Improving an antibody Fv against a Deinococcus RelE family toxin

The target is a type II toxin-antitoxin system RelE family toxin from Deinococcus, or possibly one domain of it: MTGPQATGPYQVNLTPKAVEMLEAVTDRREREALLERIEALAADPELQGKALLGELRGHRSVRAVGQRYRIVYRVIRDEVVVLVIGVGRRREGNRRDVYAQIERLDADEREK

The starting Fv, with VH and VL each numbered sequentially: VH: EVQLLESGGGLVQPGGSLRLSCAASGFTLGTYTMNWVRQAPGKGLEWVSSIPMIGGKTYYADSVKGRFTISRDNSKNTLYLQMNSLRAEDTAVYYCAGSNLQKQLIVWGQGTTVTVSS VL: DIQMTQSPSSLSASVGDRVTITCRSSQRIGNRLNWYQQKPGKAPKLLIFVASRLQSGVPSRFRGSGSETDFTLTISGLQPEDSATYYCQQAYSSLLTFGGGTKVEIK

Backbone model:
């Protein structure tokens, strides 16, 4: 079935957990920069960042605020929506690492 | 199911005050920038105020600035509008509405009626 | 504030007709324009976002076009359920503004 092609930017939504993670960023300037980077995902979101593997397969990640932060999202083409499921610092090997935090989310937390 | 329900409307004299509430059910209010939008009888839509999903600046239409205060309590999944120094031109149906970062008003309540009359 | 001017203020058309509604902004806003449909006694509902993108569940007979200052909502093949008031809204400024509305009636 071939409906109208999506020609405009995507809607960008955040899960409750992504909002919580963003609120945990106490530096106002960094938080504002993250929000700006998140909004920018509306344009060609599948051409930005990199596809994730393993537990986060089906998601993508972009760097933000220099390279200290990651924004993890997925593209829902049928609804023309980018869903941001997590935001946080990259701290490889640390329990507070953004990818580690997102991997601990359950299915509901990743979807809405 | 996703719902927003406004309450607190009524009849008030000019100069009076009202506090509107907007309760969210079936979704987390905190994932939206929340807005109040009003519609005077027989008239068009007028945006009133916004409060961001994450701490930050609140915004007000010039017509209500200094008189109205928007607030939210995410732990109660509820949005508020404190309306002081009410005037006849504030008479309207007041909707709460949730928007994303791109300011698209996706979720709407049913509205609550405020009538300001002597 | 960014003023949004809609025209016409009202129109009457038959089922099957092509209906065109225009919205003009007082300054350039890129594609940051949304359209809403409001039926009597109901809250508005989002119809089109970023000038041209249909919200999920909106019939393909609705089409948005334009950019910067001049925008158009077109209904091709008007249906009885399309009787409503339509509003544009700029999403460029944090101070949101709506157009004055266009009431569409079925003859």
């Amino acid at each position: 079935m071939t409906g109208p092609q999506a020609t405009g930017p995507y809607q960008v939504n955040l899960t409750p957990k992504a909002v919580e993670m963003l609120e945990a960023v106490t530096d106002r300037r960094e938080r504002e920069a993250l929000l700006e980077r998140i909004e920018a995902l509306a344009a060609d979101p599948e051409l930005q960042g990199k596809a994730l593997l393993g537990e986060l397969r089906g998601h993508r990640s972009v760097r933000a605020v220099g390279q200290r932060y990651r924004i993890v999202y997925r593209v829902i083409r049928d609804e023309v929506v980018v869903l941001v499921i997590g935001v946080g610092r990259r701290r490889e090997g640390n329990r507070r690492d953004v990818y580690a935090q997102i991997e601990r989310l359950d299915a509901d937390e990743r979807e809405k | 199911e996703v719902q927003l329900l406004e309450s607190g409307g009524g009849l008030v004299q000019p100069g009076g005050s009202l506090r509107l509430s907007c309760a969210a059910s079936g979704f987390t209010l905190g994932t939206y920038t929340m807005n109040w939008v009003r519609q005077a009888p027989g008239k068009g839509l007028e945006w009133v105020s916004s409060i961001p999903m994450i701490g930050g600046k609140t915004y007000y239409a010039d017509s209500v600035k200094g008189r109205f205060t928007i607030s939210r309590d995410n732990s109660k999944n509820t949005l508020y509008l404190q309306m002081n120094s009410l005037r006849a031109e504030d008479t309207a149906v007041y909707y709460c509405a949730g928007s994303n970062l791109q300011k698209q008003l996706i979720v709407w309540g049913q509205g609550t009626t405020v009538t300001v009359s002597s | 504030d960014i003023q949004m001017t809609q025209s016409p203020s009202s129109l009457s058309a038959s089922v099957g007709d092509r209906v065109t509604i225009t919205c003009r902004s007082s300054q350039r806003i890129g594609n940051r324009l949304n359209w809403y449909q409001q039926k009597p006694g109901k809250a508005p509902k989002l119809l089109i976002f970023v000038a041209s993108r249909l919200q999920s569940g909106v019939p393909s007979r609705f089409r948005g076009s334009g950019s910067e200052t001049d925008f158009t909502l077109t209904i091709s093949g008007l249906q009885p359920e399309d009787s409503a008031t339509y509003y544009c809204q700029q999403a460029y400024s944090s101070l949101l503004t709506f157009g004055g509305g266009t009431k569409v009636e079925i003859k």

Every structure and binding effect described here is predicted by computation, not measured.

Step 1. Consider VH Ile54→Phe in CDR-H2, where the isoleucine rests against the target's helical residues Val19, Leu22, Glu23 and Arg31. The mutation is predicted to leave binding about the same. The ring meets the same residues, and VL Arg53 picks up target Gly8. Either hydrophobic side chain seems able to cover this patch, and the starting design remains the current lead.

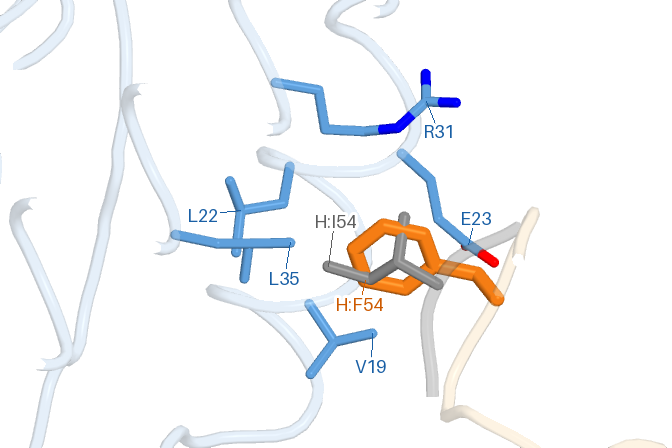
VH Ile54→Phe beside target Val19, Leu22, Glu23, Arg31 and Leu35, with the old side chain gray, the new one orange and the target's residues blue. The close-ups each come from a single predicted structure, whose polar contacts are dashed; the text follows the consensus of the predictions, so the two can differ.

Step 2. VL Arg32→Pro replaces a CDR-L1 arginine that has no lasting hold on the target. This binder is a stronger predicted hit and becomes the current lead. The proline only grazes target Thr7, but the pose shifts: VL Asn31 hydrogen-bonds to the Thr7 backbone, VL Arg53 reaches target Pro9 and VH Met53 reaches target Leu14, while VH Gln102 loses its bond to the target Tyr10 backbone. Proline restricts backbone motion, so it may help by shaping the loop.

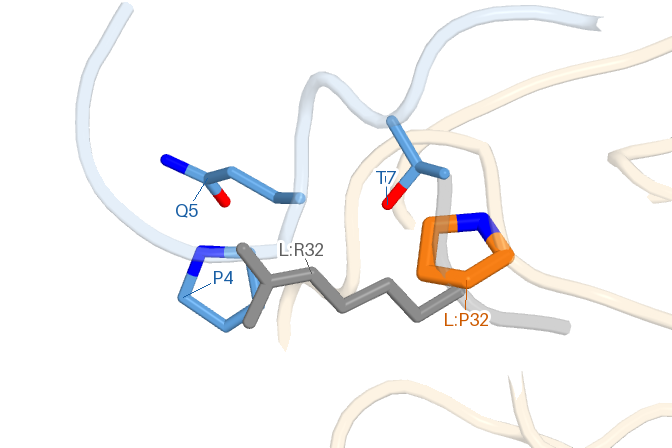
VL Arg32→Pro near target Pro4, Gln5 and Thr7.

Step 3. VL Asn31→Asp alters the CDR-L1 residue that now bonds to the backbone of target Thr7. Here the mutation keeps predicted binding steady and is not adopted. Aspartate, which lacks the amide's donor group, makes no stable contact. The lost hydrogen bond was apparently worth little, as is common where water can take a partner's place.

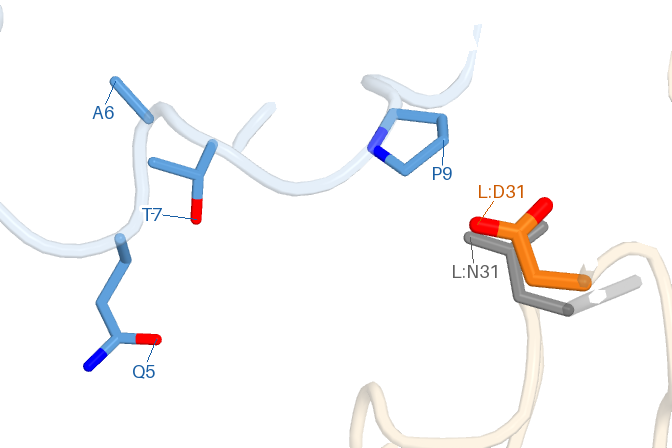
VL Asn31→Asp near target Gln5, Ala6, Thr7 and Pro9.

Step 4. Consider VH Leu101→Phe + VH Ile106→Val + VL Asn31→Tyr. In CDR-H3, the leucine lies against target Glu39 and the isoleucine brushes target Gln11, while the asparagine bonds to target Thr7. Predicted binding is far worse, and the set is dropped. The complex cannot be modelled reliably, so there are no new contacts to read. Either added ring might crowd the interface, but no single mutation can be blamed.

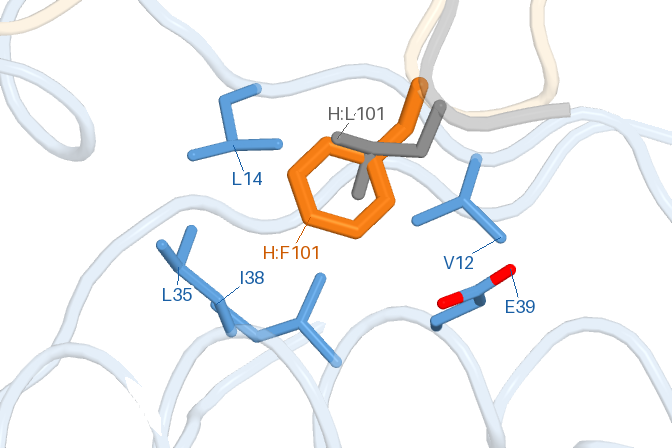
VH Leu101→Phe with target Val12, Leu14, Leu35, Ile38 and Glu39.

Step 5. VL Phe49→Ala shortens a framework residue whose ring sits against Gln11 in a target strand. The binder is a weaker predicted hit than the current lead, so phenylalanine stays. Alanine falls short of the target and the pose moves. VL loses its hydrogen bonds to target Thr7 and Gln11 and a contact with Pro9, and extra CDR-H3 packing does not compensate. The ring probably helps to seat the whole VL side of the interface.

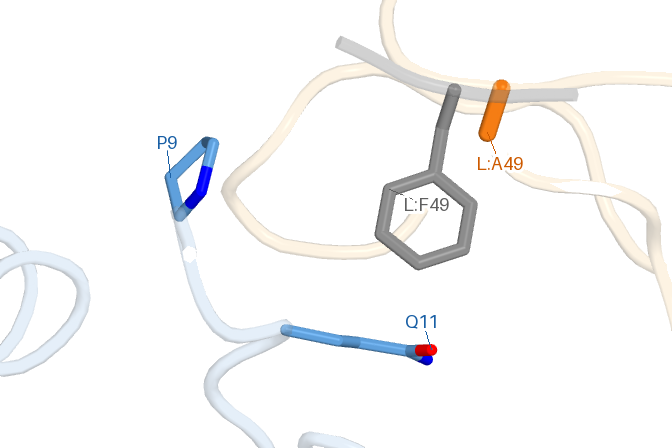
VL Phe49→Ala beside target Pro9 and Gln11.

Step 6. VL Arg53→His changes a CDR-L2 residue that spans target Pro9 and Val80. Here the mutation raises predicted binding, giving a new current lead. Histidine keeps only Pro9. Elsewhere, VH Leu101 gains target Leu35 and VH Gln102 regains its bond to the target Tyr10 backbone, though VH contacts with target Leu14 and Val12 lapse. These exchanges give no clear explanation, but the nonpolar site may have little use for a long, charged side chain.

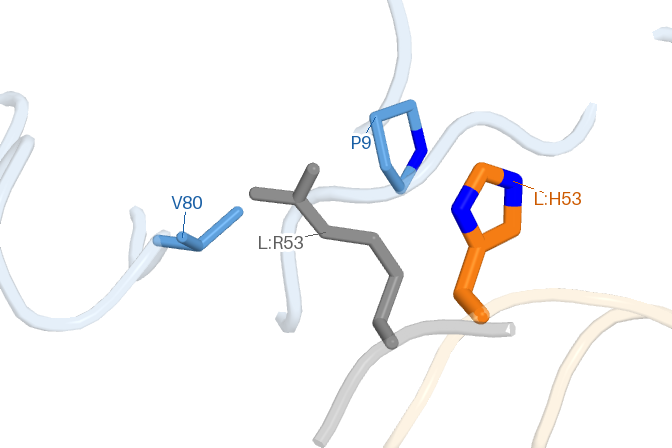
VL Arg53→His beside target Pro9 and Val80.

Step 7. Consider VH Gly30→Ala + VH Ile54→Phe + VL His53→Asn. The glycine, in CDR-H1, skims target Val19, the isoleucine lies on target Leu22, Glu23 and Leu35, and the histidine on target Pro9. Predicted binding improves, and all three mutations enter the current lead. The phenylalanine adds target Arg31, the alanine brushes target Val19 and Glu23, and the asparagine lightly meets target Pro9 and Val80. VH Met53 gains target Leu35 and VL Phe49 gains Val80, while CDR-H1 releases Pro16. Fuller coverage of the helices may help, but the phenylalanine alone was neutral in step 1, so the credit belongs to the set.

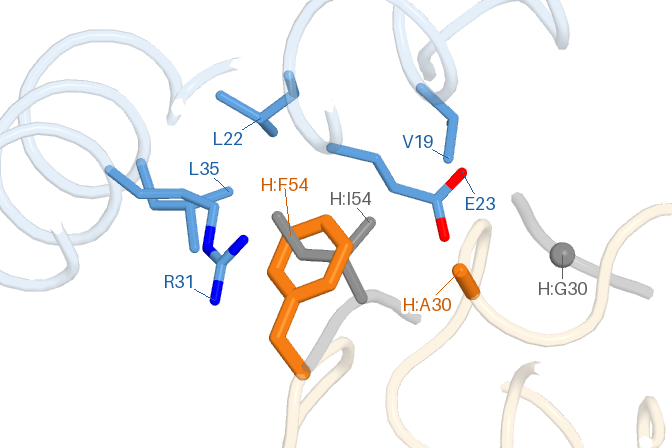
VH Ile54→Phe + VH Gly30→Ala with target Val19, Leu22, Glu23, Arg31 and Leu35.

Step 8. VL Leu95→Ser makes a CDR-L3 position small and polar, where the leucine has no regular target partner. The binder is predicted to be a comparable hit, and the current lead stands. Serine finds no partner either, which probably explains why so different a side chain matters so little.

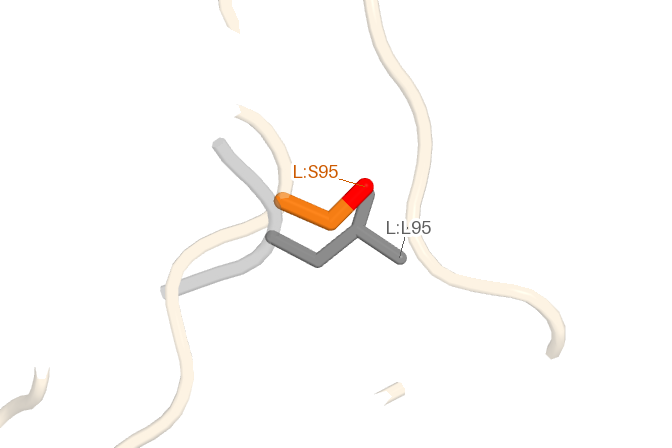
VL Leu95→Ser, with no target residue close enough to draw.

Step 9. VH Thr58→Ile + VH Lys103→Gly + VL Leu95→Ser changes residues in CDR-H2, CDR-H3 and CDR-L3, none in sustained contact with the target. Here the combination lowers predicted binding and is set aside. The new residues also stay clear of the target, yet VH Met53 and Phe54 lose target Leu35, and VH Leu101 loses Ile38. Gains at target Pro16 and Gln11 do not make up the difference. Since the serine was neutral alone, the VH mutations may be disturbing the loops indirectly.

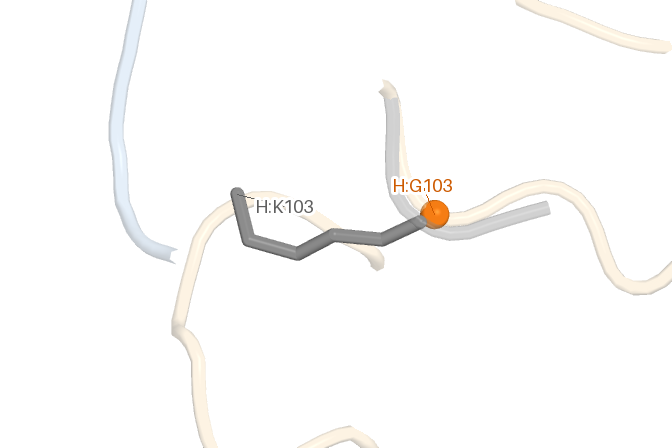
VH Lys103→Gly, with no target residue near enough to be shown.

Step 10. Consider VH Leu101→Lys, at the CDR-H3 position that leans on the target's helical Ile38 and Glu39. It is predicted to worsen binding and is not kept. Lysine lies along Glu39 without forming a salt bridge and loses Ile38. VH Gln102 and Gln104 add hydrogen bonds to target Tyr10 and Gln11, but the missing hydrophobic contact seems to matter more. A nearby acid does not by itself make a good site for a positive charge.

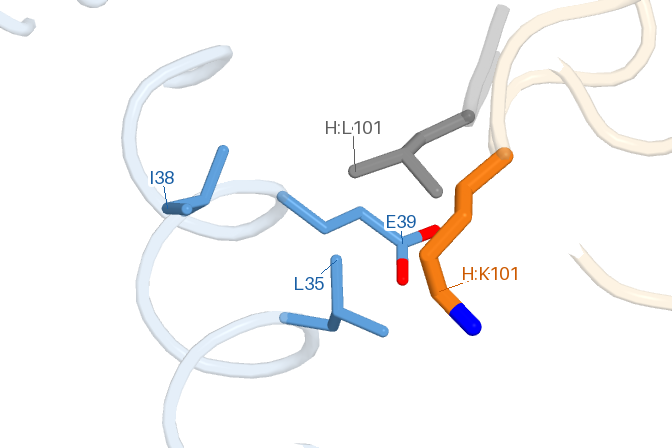
VH Leu101→Lys facing target Leu35, Ile38 and Glu39.

Step 11. VH Leu101→Asn tries a short, neutral amide in place of the same leucine against target Ile38 and Glu39. This binder is a weaker predicted hit, and the current lead keeps leucine. Asparagine hydrogen-bonds to Glu39, and the same neighbouring bonds appear as with lysine. However, Ile38 is again left uncovered, and VL Phe49 slips off target Val80. Both substitutions suggest that polar bonds are a poor trade for nonpolar packing here.

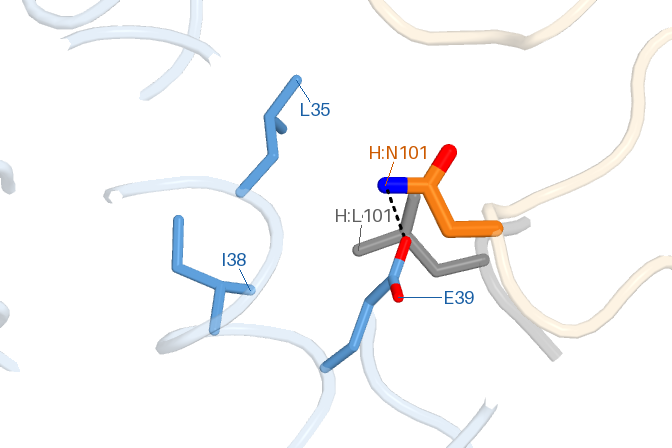
VH Leu101→Asn facing target Leu35, Ile38 and Glu39.

Step 12. In VH Thr31→Trp + VL Phe49→Thr + VL Asn53→Leu, the outgoing CDR-H1 threonine touches target Val19, the phenylalanine covers target Gln11 and Val80, and the asparagine grazes target Pro9 and Val80. Here predicted binding falls sharply, and the set is discarded. Tryptophan reaches target Pro16 and Val19, but neither new VL residue engages. The pose shifts, VH Phe54 and Leu101 lose target Leu35 and Ile38, and VL Gln55 loses its bond to target Gln11. Removing the framework ring probably contributes, as in step 5, though the shares cannot be separated.

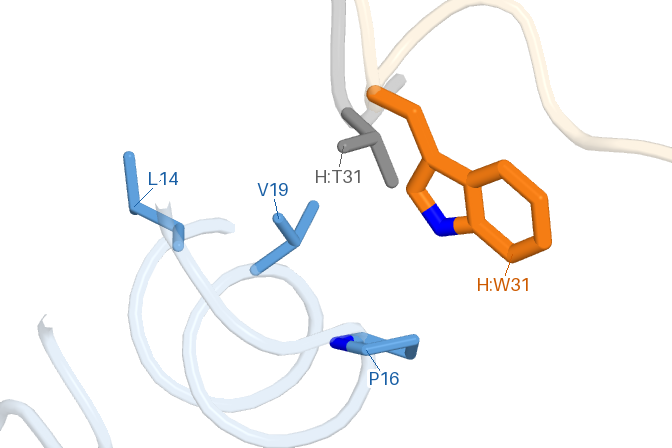
VH Thr31→Trp near target Leu14, Pro16 and Val19.

Step 13. Consider VH Lys103→Gly + VH Ile106→Gln + VL Tyr92→Gly. The lysine has no target partner, the isoleucine brushes target Gln11 and Asn13, and the CDR-L3 tyrosine rests on target Pro4. Predicted binding is about unchanged, as the current lead stays in place. Glutamine hydrogen-bonds to both Gln11 and Asn13, a natural pairing of amides, and neither glycine makes contact. VH gains packing at target Pro16 and Val19 but loses Ile38, so gains and losses may cancel.

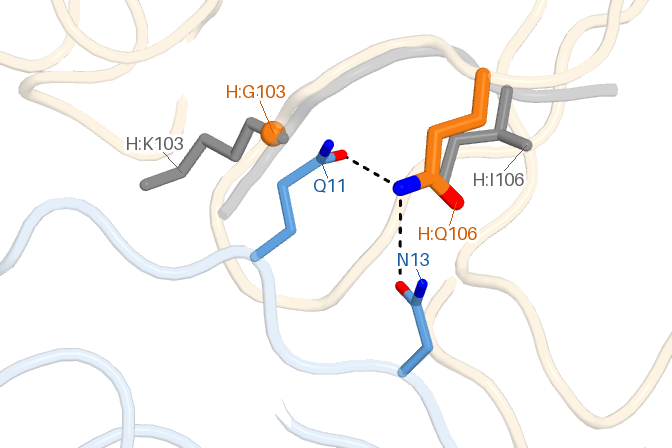
VH Ile106→Gln + VH Lys103→Gly with target Gln11 and Asn13.

Step 14. VL Ser56→Arg lengthens a CDR-L2 residue that only just reaches target Glu79. The binder is a comparable predicted hit and is not carried forward. Arginine forms a salt bridge with Glu79, and VH Gln104 bonds to target Gln11. The charge pair may gain only about as much as it costs to shed water and immobilize a flexible side chain.

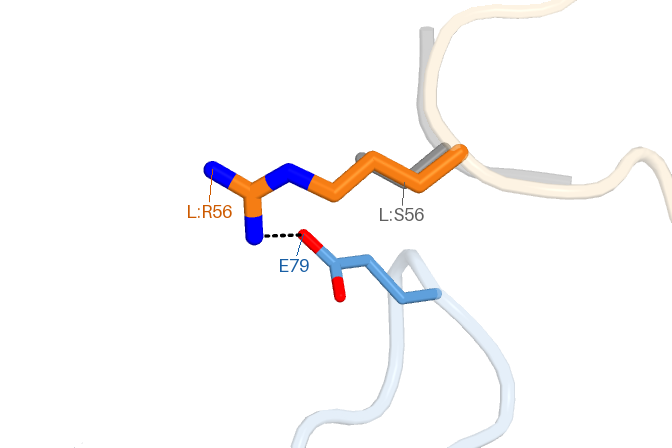
VL Ser56→Arg beside target Glu79.

Step 15. VH Thr31→Met + VH Phe54→Lys + VL Gln55→Asn replaces the threonine on target Val19, the ring on target Leu22, Glu23, Arg31 and Leu35, and the CDR-L2 glutamine bonded to target Gln11. Here predicted binding drops steeply, and the current lead is retained. No dependable binding arrangement emerges. Methionine adds length, lysine brings charge to a largely hydrophobic contact and asparagine shortens a bonding side chain, so any of them could be responsible.

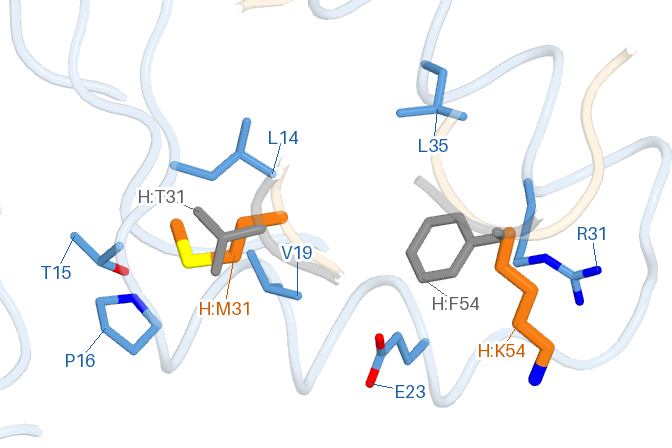
VH Phe54→Lys + VH Thr31→Met with target residues including Pro16, Val19, Glu23, Arg31 and Leu35.

Step 16. Consider VL Tyr92→Gly on its own, removing the ring that rests on target Pro4. It is predicted to leave binding alone, and tyrosine is kept. The Pro4 contact disappears, while VH Gln104 bonds to target Gln11. Pro4 lies in a loop near the target's N-terminus, which may be too mobile to offer much grip.

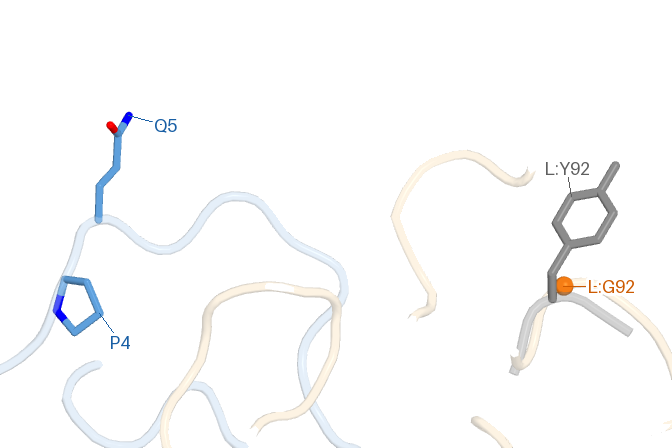
VL Tyr92→Gly near target Pro4 and Gln5.

Step 17. VH Phe54→Trp + VH Asn100→Tyr + VL Asn53→Ala changes the ring on the target helices, a CDR-H3 residue skimming target Gln11, Val12 and Asn13, and the light contact with target Pro9 and Val80. This binder is a much weaker predicted hit and is not taken up. Tyrosine settles on target Gln11 and Asn13 and alanine on Pro9, but tryptophan holds only target Glu23 and Leu35, giving up Leu22 and Arg31. The pose shifts, and VL loses Val80 and Pro4. The larger rings may force a poorer fit, although neither is tested alone.

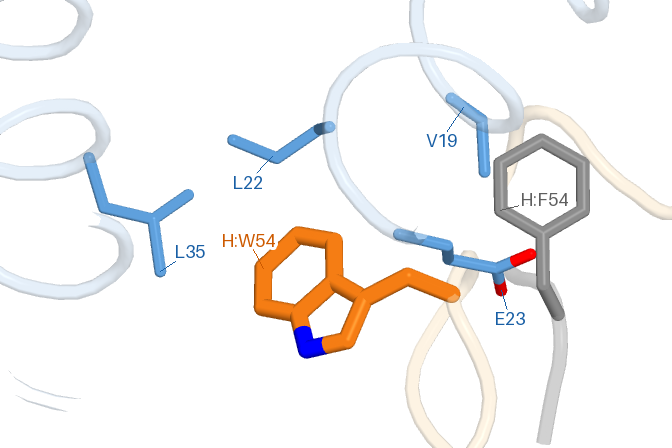
VH Phe54→Trp with target Val19, Leu22, Glu23 and Leu35, the old binder laid onto the new pose.

Step 18. VH Thr31→Phe puts a ring where the CDR-H1 threonine meets target Val19. Here the mutation greatly lowers predicted binding, and threonine stays. Phenylalanine touches both target Pro16 and Val19, and VH Gln104 gains a bond to target Gln11, so the contacts do not explain the loss. The position may have little room for bulk, which would also fit the sets containing tryptophan and methionine in steps 12 and 15.

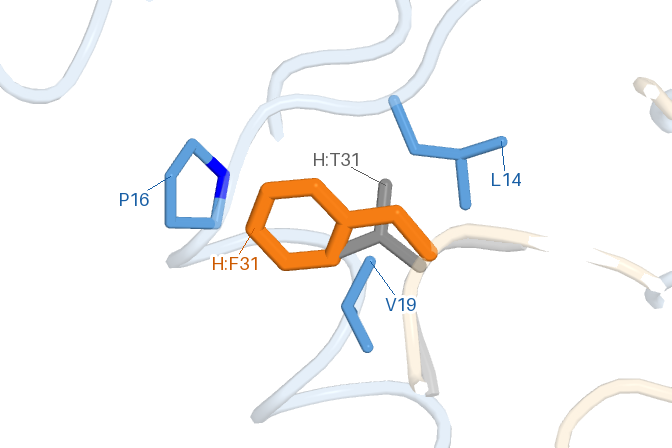
VH Thr31→Phe near target Leu14, Pro16 and Val19.

The best design is the current lead from step 7, carrying VH Gly30→Ala + VH Ile54→Phe + VL Arg32→Pro + VL Arg53→Asn. It is predicted to bind far better than the start, with a confidently modelled interface.

Final sequence: VH: EVQLLESGGGLVQPGGSLRLSCAASGFTLATYTMNWVRQAPGKGLEWVSSIPMFGGKTYYADSVKGRFTISRDNSKNTLYLQMNSLRAEDTAVYYCAGSNLQKQLIVWGQGTTVTVSS VL: DIQMTQSPSSLSASVGDRVTITCRSSQRIGNPLNWYQQKPGKAPKLLIFVASNLQSGVPSRFRGSGSETDFTLTISGLQPEDSATYYCQQAYSSLLTFGGGTKVEIK

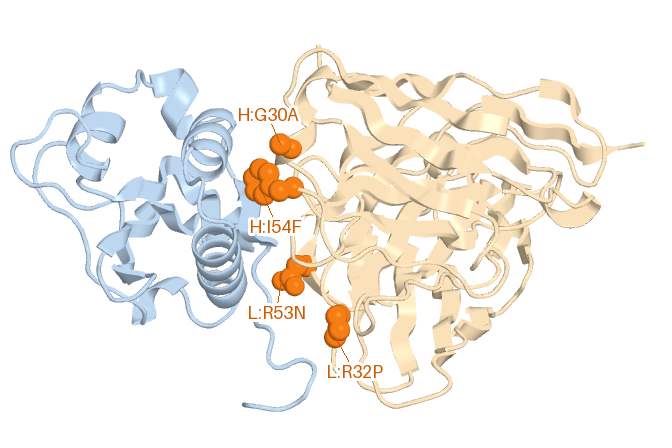
The final complex, with the target pale blue, the binder pale orange and side chains that differ from the start as orange spheres.

Against this target, the predictions favor hydrophobic side chains of moderate size on the helices. VH Phe54 covers target Leu22, Glu23, Arg31 and Leu35, though isoleucine served equally when compared alone. VH Met53 adds to the Leu35 contact, VH Leu101 covers target Ile38 and Glu39, and a small VH Thr31 suits target Val19.

Along the target's strands and adjoining loop, the predictions favor the ring of VL Phe49 over Gln11 and Val80, with VL Val50 on Pro9. Glutamines supply the hydrogen bonds, from VL Gln55 to target Gln11 and from VH Gln102 to the target Val12 backbone. Proline at VL 32 and a shorter polar residue at VL 53 are preferred to the original arginines.

The changes to avoid are bulk at VH 31, lysine or asparagine at VH 101, and loss of the ring at VL 49. Lysine and tryptophan at VH 54 are suspect, though seen only in combinations. Contacts with target Pro4, Thr7 and Glu79 make little predicted difference, and added polar bonds are not expected to repay the loss of hydrophobic packing on the helices.